Substitutions in a minibinder against a clostridial Hpt domain

The target is an Hpt domain-containing protein from an unclassified Clostridium.

Target sequence: MNENFKTALVEAGVDVEGSIRRFCGNEGLYEKFLMKFLADDNFDKMEPAFRDNDFDTALIAAHTLKGVSANLGINRVYEIASEIVNLIRNEKYEDAKGLYNNFENAYKEIYQIIEHEQR

Starting binder sequence: QNDYVEALLELLRVFRKNPKYYEEVDDEFQDLIDRAERGEPLTLEEVQELAAYFRYVFDTYAFFDDDDDDDDYIDSDEFDDAYQRLLAALRNQ

Computed backbone of the complex, before any changes:
């Protein structure tokens, strides 16, 4: 695993070492599953769902991104996705909608780091 | 005997207790699962890859059960125990 890539992930709040342990201690396997983050399309569903007040769709997308982020150690995305899920489940829809910009910023930061390394 | 193969099969038995986790298995991993269950040899790397896939599926999709009590929703302790046994067996290779 490239040291500059690892450093960029750690500076963005990713628990790289804990995640590698979850991936059998295999850095190559962890990188393989990090690349799956780029192929996940749940983030693309978030903005339209919130715009259209489709909170069922928003919940499913946020919950899935929560699980993916937990698996990959992407703590900032995990934390905000968890809060969105909790707010929607408690019918605090406007509060959940208000978190979208923070969620987008955290998601895009990680996406760009991973996408840059892939190239 | 290959302790990591036995540990993998134990993890599969735990995973099969909730058939919802099998509804979206990628074809490449289904092929590995079928080979393992038939007793066909898997390489160490294939076992590691399959274990990582099960962890990913469990973490990603475990929350979509309509029985949404967290304690009853996912048998995470049993999965975690089987997964840790597999990791330990892989480390001894």
């Amino acid at each position: 695993m490239n040291e500059n890539f690892k450093t960029a992930l750690v500076e963005a709040g990713v628990d790289v070492e804990g995640s590698i342990r979850r991936f059998c201690g295999n850095e190559g396997l962890y990188e393989k599953f990090l690349m799956k983050f780029l192929a996940d399309d749940n983030f693309d569903k978030m903005e339209p769902a919130f715009r259209d007040n489709d909170f069922d769709t928003a919940l499913i997308a946020a919950h899935t991104l929560k699980g993916v982020s937990a698996n990959l150690g992407i703590n900032r995305v995990y934390e905000i996705a968890s809060e969105i899920v909790n707010l929607i489940r408690n019918e605090k829809y406007e509060d959940a909608k208000g978190l979208y910009n923070n969620f987008e910023n955290a998601y895009k930061e990680i996406y760009q780091i991973i996408e840059h390394e892939q190239r | 005997q290959n302790d990591y193969v036995e540990a993998l099969l134990e993890l599969l038995r735990v995973f099969r207790k909730n058939p919802k986790y099998y509804e979206e298995v990628d074809d490449e991993f289904q092929d590995l699962i079928d080979r393992a269950e038939r007793g066909e040899p898997l390489t160490l790397e294939e076992v590691q890859e399959l274990a990582a896939y099960f962890r990913y599926v469990f973490d990603t999709y475990a929350f979509f059960d309509d029985d949404d009590d967290d304690d009853d929703y996912i048998d995470s302790d049993e999965f975690d125990d089987a997964y840790q046994r597999l990791l330990a067996a892989l480390r001894n290779q």

Every structure and binding outcome below is a computational prediction, not a measurement.

Round 1 tries A52Q, in the binder's helix 4, where alanine rests against the target's F23, L29 and F33. The variant is predicted to fall short of the reference, meaning the best design so far, here the starting one. No reliable bound arrangement emerges, but a longer, polar side chain probably suits this hydrophobic patch poorly.

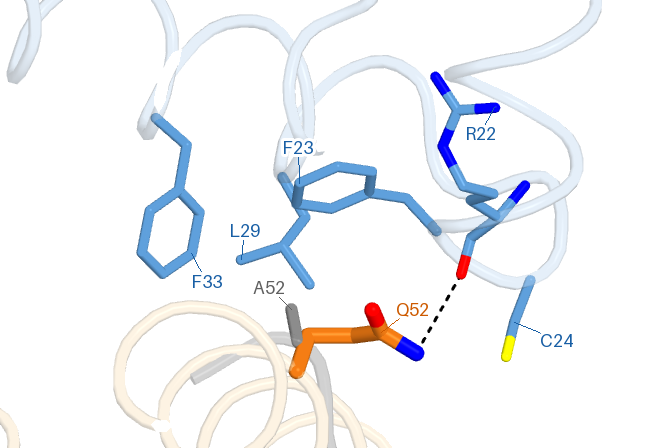
A52Q near target F23, L29 and F33, with the old side chain gray, the new one orange and target residues blue. Throughout, dashed lines are the polar contacts of just the one model drawn; a bond that most other predictions lack is treated as absent in the text.

Round 2 is R55L, replacing an arginine that only grazes target N71. This variant is predicted to bind far more tightly and becomes the reference. Leucine packs against target R22 and F23, and binder D59 and D65 gain salt bridges to target R22 and K66, although binder D26 and T60 lose contacts. Likely leucine both covers nonpolar surface and removes a positive charge beside R22.

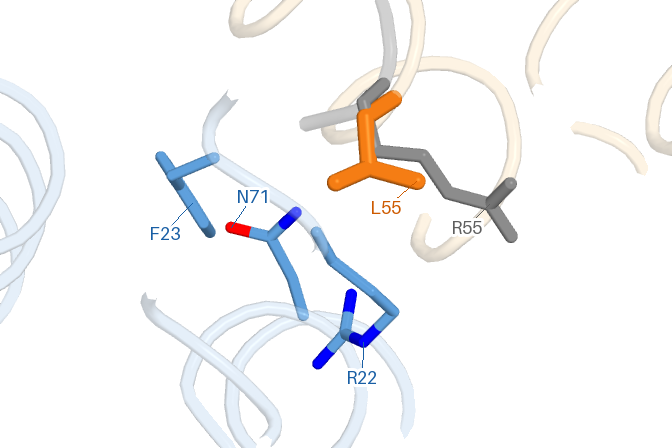
R55L with target R22, F23 and N71.

Round 3 tests Q48W. The glutamine lies against target C24 and hydrogen bonds to N26. Modelled binding is much poorer, with no dependable pose to inspect. Tryptophan may be too bulky here, and it gives up the amide that partners N26.

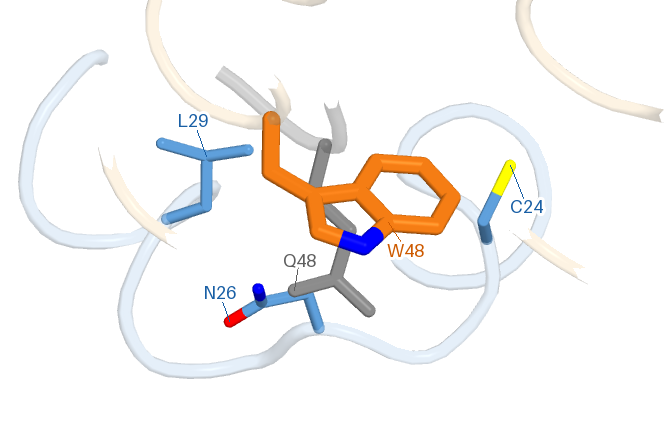
Q48W with target C24, N26 and L29.

Round 4 combines Y56W+F64D+D71P. Y56 packs on target F33 and N71, while the two loop residues make no lasting contact. The combination is predicted to outperform the reference and replaces it. W56 keeps the tyrosine's partners, and P71 stays off the target. D64 packs and hydrogen bonds with target H63 and forms a salt bridge to R89, while binder D66 pairs with target K66 and R89. An acidic loop meeting a basic patch is a plausible explanation, though no substitution is isolated.

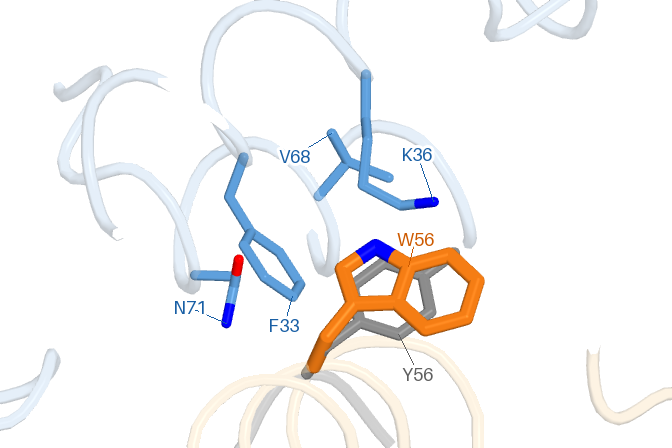
Y56W with target F33, K36, V68 and N71.

Round 5 makes R91E, at a helix 5 position with no persistent target contact. Predicted affinity is about the same, so the reference stays. The glutamate finds no partner either, which probably explains why reversing the charge matters so little.

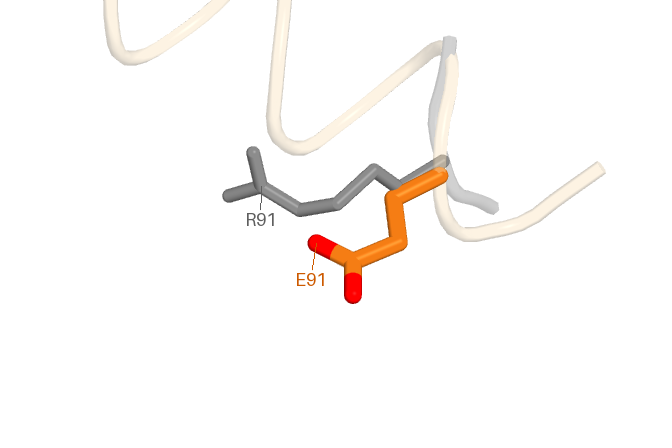
R91E, with no target residue near enough to draw.

Round 6 tries D59N+T60I+L90I. D59 forms a salt bridge with target R22 and both packs and hydrogen bonds with N71. T60 brushes target T64, G67 and V68, and L90 sits on C24. Computed binding is poorer. N59 keeps N71 but loses the salt bridge, I90 hardly reaches C24, and binder D65 and D66 let go of target K66. I60 packs on target G67 and V68 and binder W56 gains contacts, but these apparently do not make up for the losses.

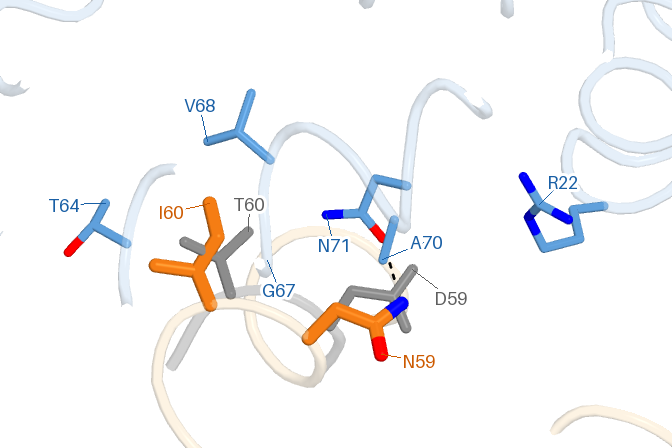
D59N+T60I with target R22, G67, V68 and N71.

Round 7 is D26E+F29Y+V47A. Of these, only D26 reaches the target, grazing K36. The binder is predicted to perform like the reference, which stands. E26 and A47 have no stable contacts, Y29 skims target F33, and binder E49 picks up target L29. These positions seem peripheral.

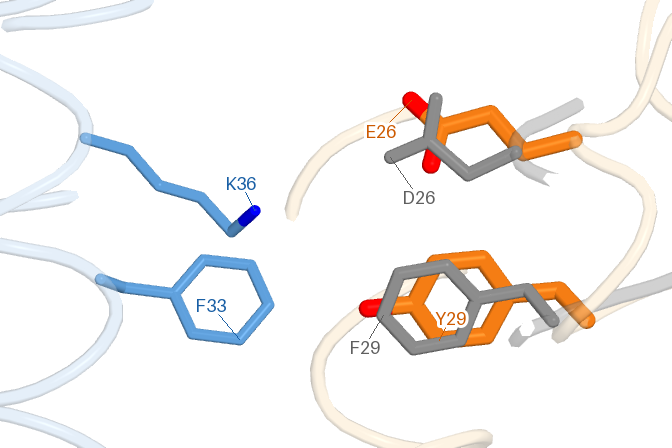
D26E+F29Y with target F33 and K36.

Round 8 tests E24R+A36V+T60I. E24 and A36 do not engage the target, and T60 lightly touches its T64, G67 and V68. The variant is expected to bind less tightly. I60 again packs on target G67 and V68, binder W56 adds target K36 and V68, and the other two substitutions make no contact. The contacts do not explain the drop, though T60I is now common to two weaker variants.

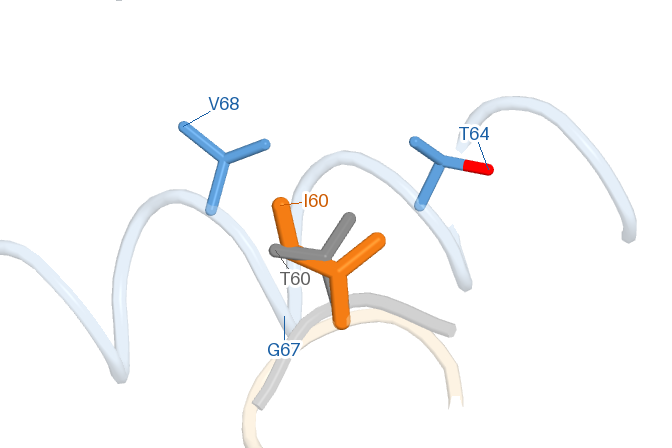
T60I with target T64, G67 and V68.

Round 9 combines E10A+A52V+D67Q. A52 sits on target F23, L29 and F33, while E10 and D67 have no regular partners. Predicted binding is better, and all three carry forward into the new reference. V52 keeps the same partners, A10 and Q67 stay clear, and binder E49 gains target L29, although binder D66 loses target K66. Valine may fill the patch better than alanine while staying compact and nonpolar, unlike glutamine, but the credit cannot be separated.

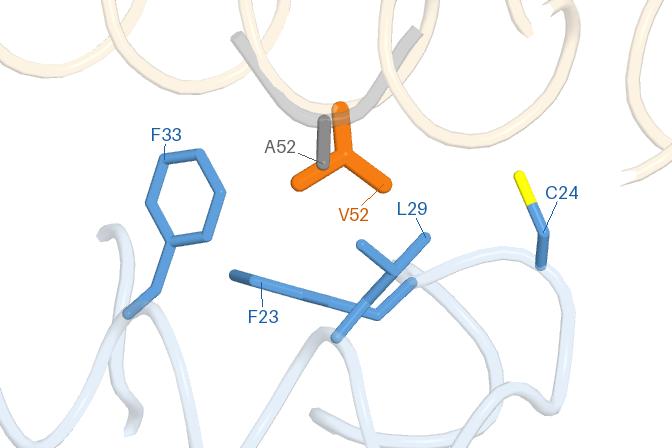
A52V with target F23, L29 and F33.

Round 10 makes E45Y, where the glutamate just reaches target N26. In the prediction it matches the reference and is not kept. Y45 packs on target L29 and binder T60 on target V68, but binder V52 loses L29, so the changes may simply cancel.

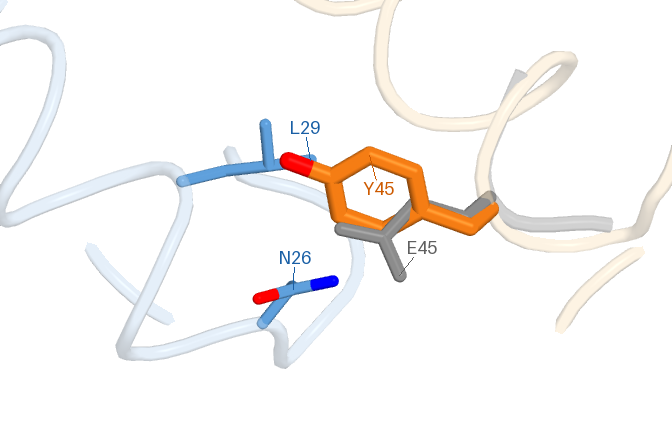
E45Y with target N26 and L29.

Round 11 tries W56I+D59Q+D66W. In the current reference, W56 spans target F33, K36, V68 and N71, D59 holds R22 and N71, and D66 pairs with R89. Binding is predicted to be far weaker. I56 keeps only F33 and N71, Q59 retains only packing on N71, and W66 has no partner. Binder D65 picks up target H63 and R89, but binder L55 and D64 lose packing. Shrinking the aromatic and removing two charges probably costs too much together.

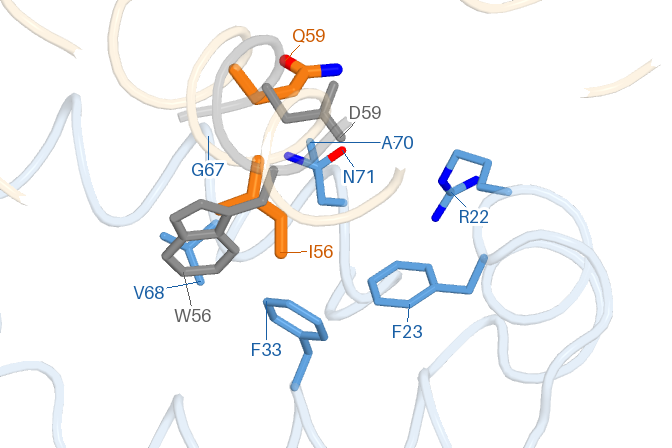
W56I+D59Q with target R22, F33, V68 and N71.

Round 12 is D26E+F29Y+R91E, at positions with no consistent target contact in the reference. Modelled binding is essentially unchanged, and the reference stays. E26 now forms a salt bridge to target K36, Y29 brushes K32 and F33, and binder T60 packs on target G67 and V68. An exposed salt bridge at the rim may be worth little.

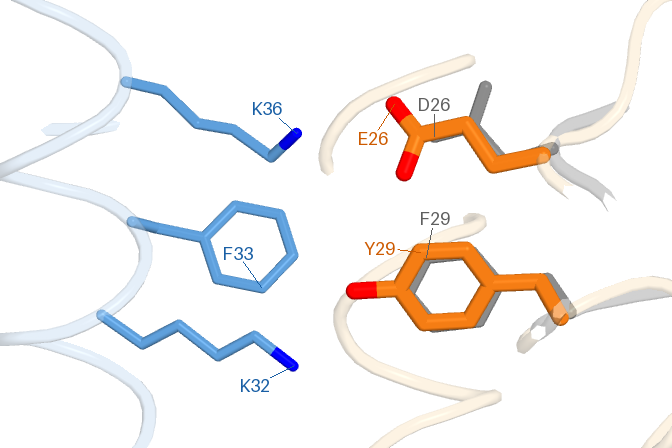
D26E+F29Y with target K32, F33 and K36.

Round 13 tests N2P+T60A+F63P. N2 makes no contact, T60 skims target T64, G67 and V68, and F63 grazes target H63. The binder is predicted to fall far behind the reference. A60 touches only lightly, and neither proline engages. Binder D64 stops packing on target H63 and takes over target K66 from binder D65. Proline at 63 could be distorting the acidic loop.

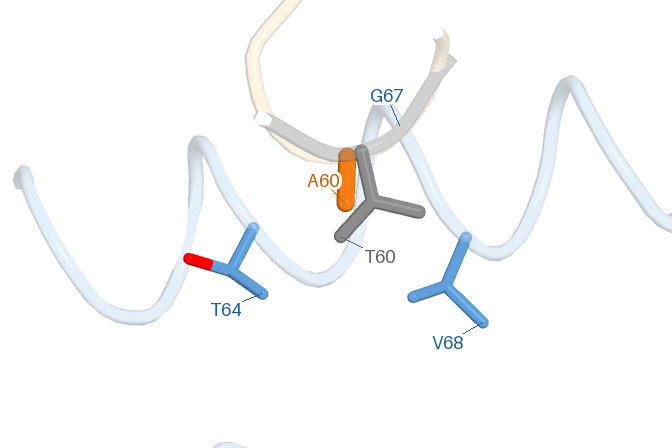
T60A with target T64, G67 and V68.

Round 14 combines E28N+A51L+L55I. E28 forms a salt bridge with target K32, A51 just meets C24, and L55 lies on R22 and F23. Computed affinity drops sharply, and the model settles on no trustworthy pose. Lost charge, crowding near C24 or a poorer fit for branched isoleucine could each be responsible.

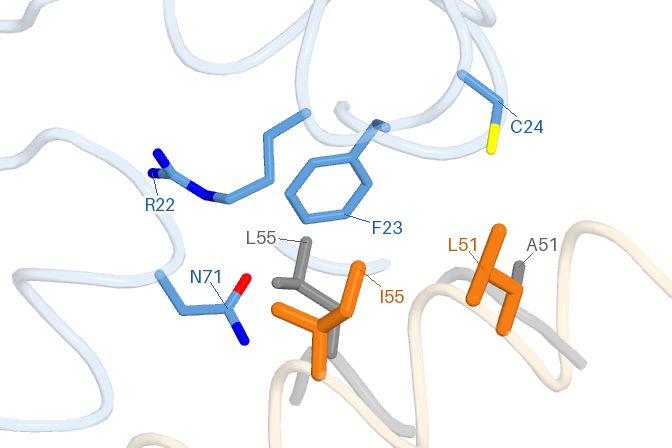
A51L+L55I with target R22, F23 and C24.

Round 15 tries Y53A+A62S+F63P. Y53 and F63 lightly touch target F33 and H63 respectively, and A62 has no partner. Predicted binding is much poorer. The new residues make only glancing contacts, while binder D65 and D66 lose their salt bridges to target K66 and R89. F63P again coincides with disrupted loop contacts, though removing the tyrosine might also weaken the binder's own packing.

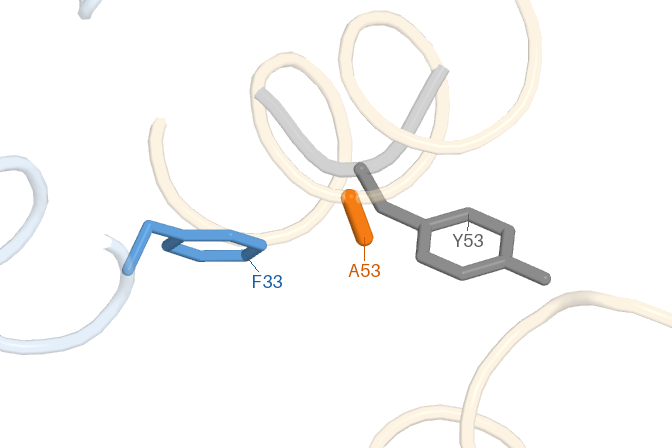
Y53A with target F33.

Round 16 is Q48T+E49I+D64H. Q48 contacts target C24 and N26, E49 packs on L29, and D64 holds H63 and R89. The variant is predicted to underperform the reference by a wide margin. Without a credible pose the cause is uncertain, but threonine may be too short to reach N26, and histidine cannot replace the negative charge facing R89.

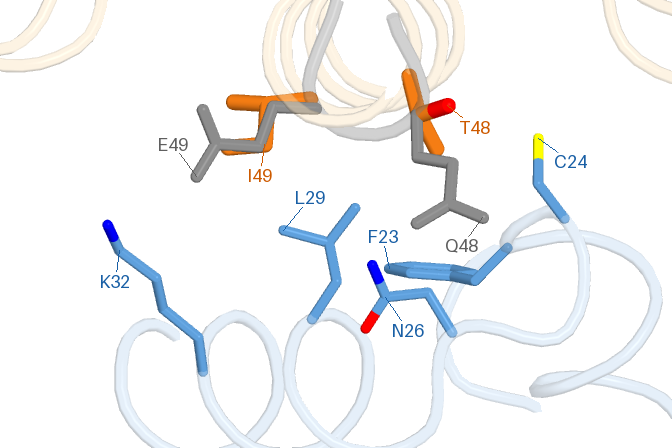
Q48T+E49I with target C24, N26 and L29.

Round 17 tests E45F+D64Y+L87D. E45 grazes target N26, D64 engages H63 and R89, and L87 rests on C24. This variant is expected to bind less tightly. F45 packs on target L29, but Y64 loses its partners, D87 scarcely meets C24, and binder Q48 stops packing there too. Since an aromatic at 45 was neutral earlier, the other two substitutions are the likelier causes.

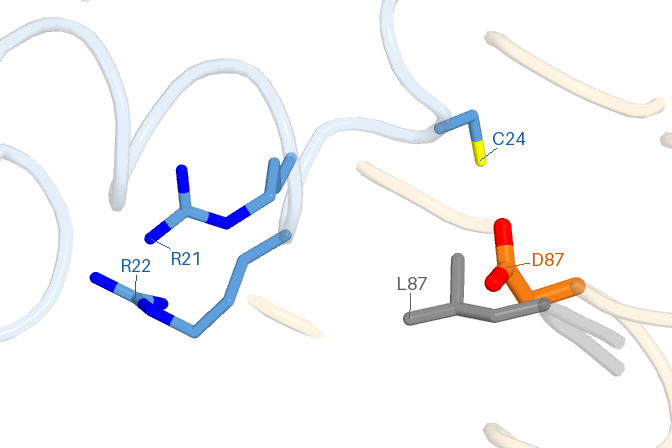
L87D with target R21, R22 and C24.

Round 18 makes D59T alone, changing the aspartate that holds target R22 and N71. Modelled binding is far poorer. Threonine keeps the hydrogen bond and packing with N71 but loses the R22 salt bridge. Asparagine and glutamine lost it too, in variants also predicted to be weaker, so the charge appears to be what matters.

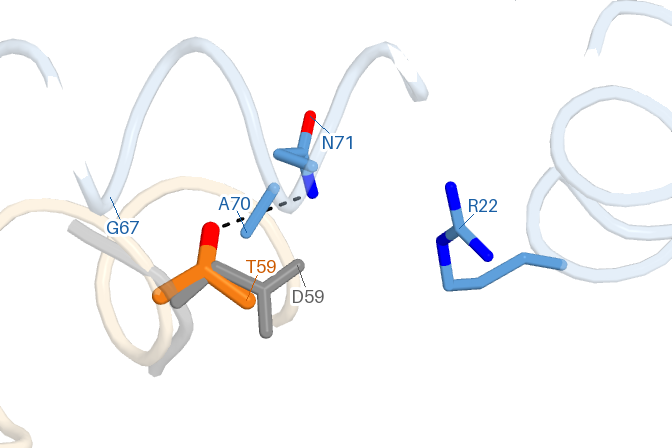
D59T with target R22 and N71.

The best design overall is the round 9 reference, carrying E10A+A52V+R55L+Y56W+F64D+D67Q+D71P. It has a confidently modelled interface and is predicted to bind far better than the starting design.

Final binder sequence: QNDYVEALLALLRVFRKNPKYYEEVDDEFQDLIDRAERGEPLTLEEVQELAVYFLWVFDTYAFDDDQDDDPDYIDSDEFDDAYQRLLAALRNQ

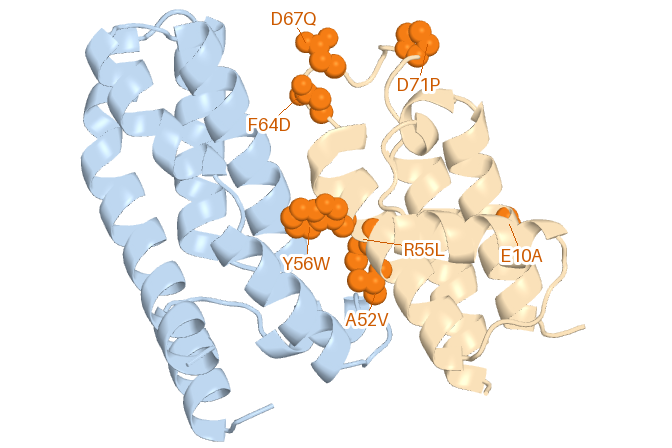
The final complex, with the target pale blue, the binder pale orange and side chains that differ from the start as orange spheres.

For this target, the predictions favor a nonpolar face on the binder's helix 4: compact V52 on target F23, L29 and F33, L55 on R22 and F23, and a large aromatic at 56 over F33, K36, V68 and N71. Around it they favor acidic side chains, with D59 facing target R22 and the D64, D65 and D66 loop facing target H63, K66 and R89. Binder Q48, L87 and L90 cover target C24, with Q48 also hydrogen bonding to N26. The single substitutions give the clearest support, for L55, D59 and Q48.

The predictions disfavor a long polar residue at binder position 52, bulk at 48 and a neutral residue at 59. Less certainly, since these came in combinations, they argue against replacing T60 or D64 and against proline at 63. Extra rim contacts from positions 26, 29 and 45 bring no predicted gain.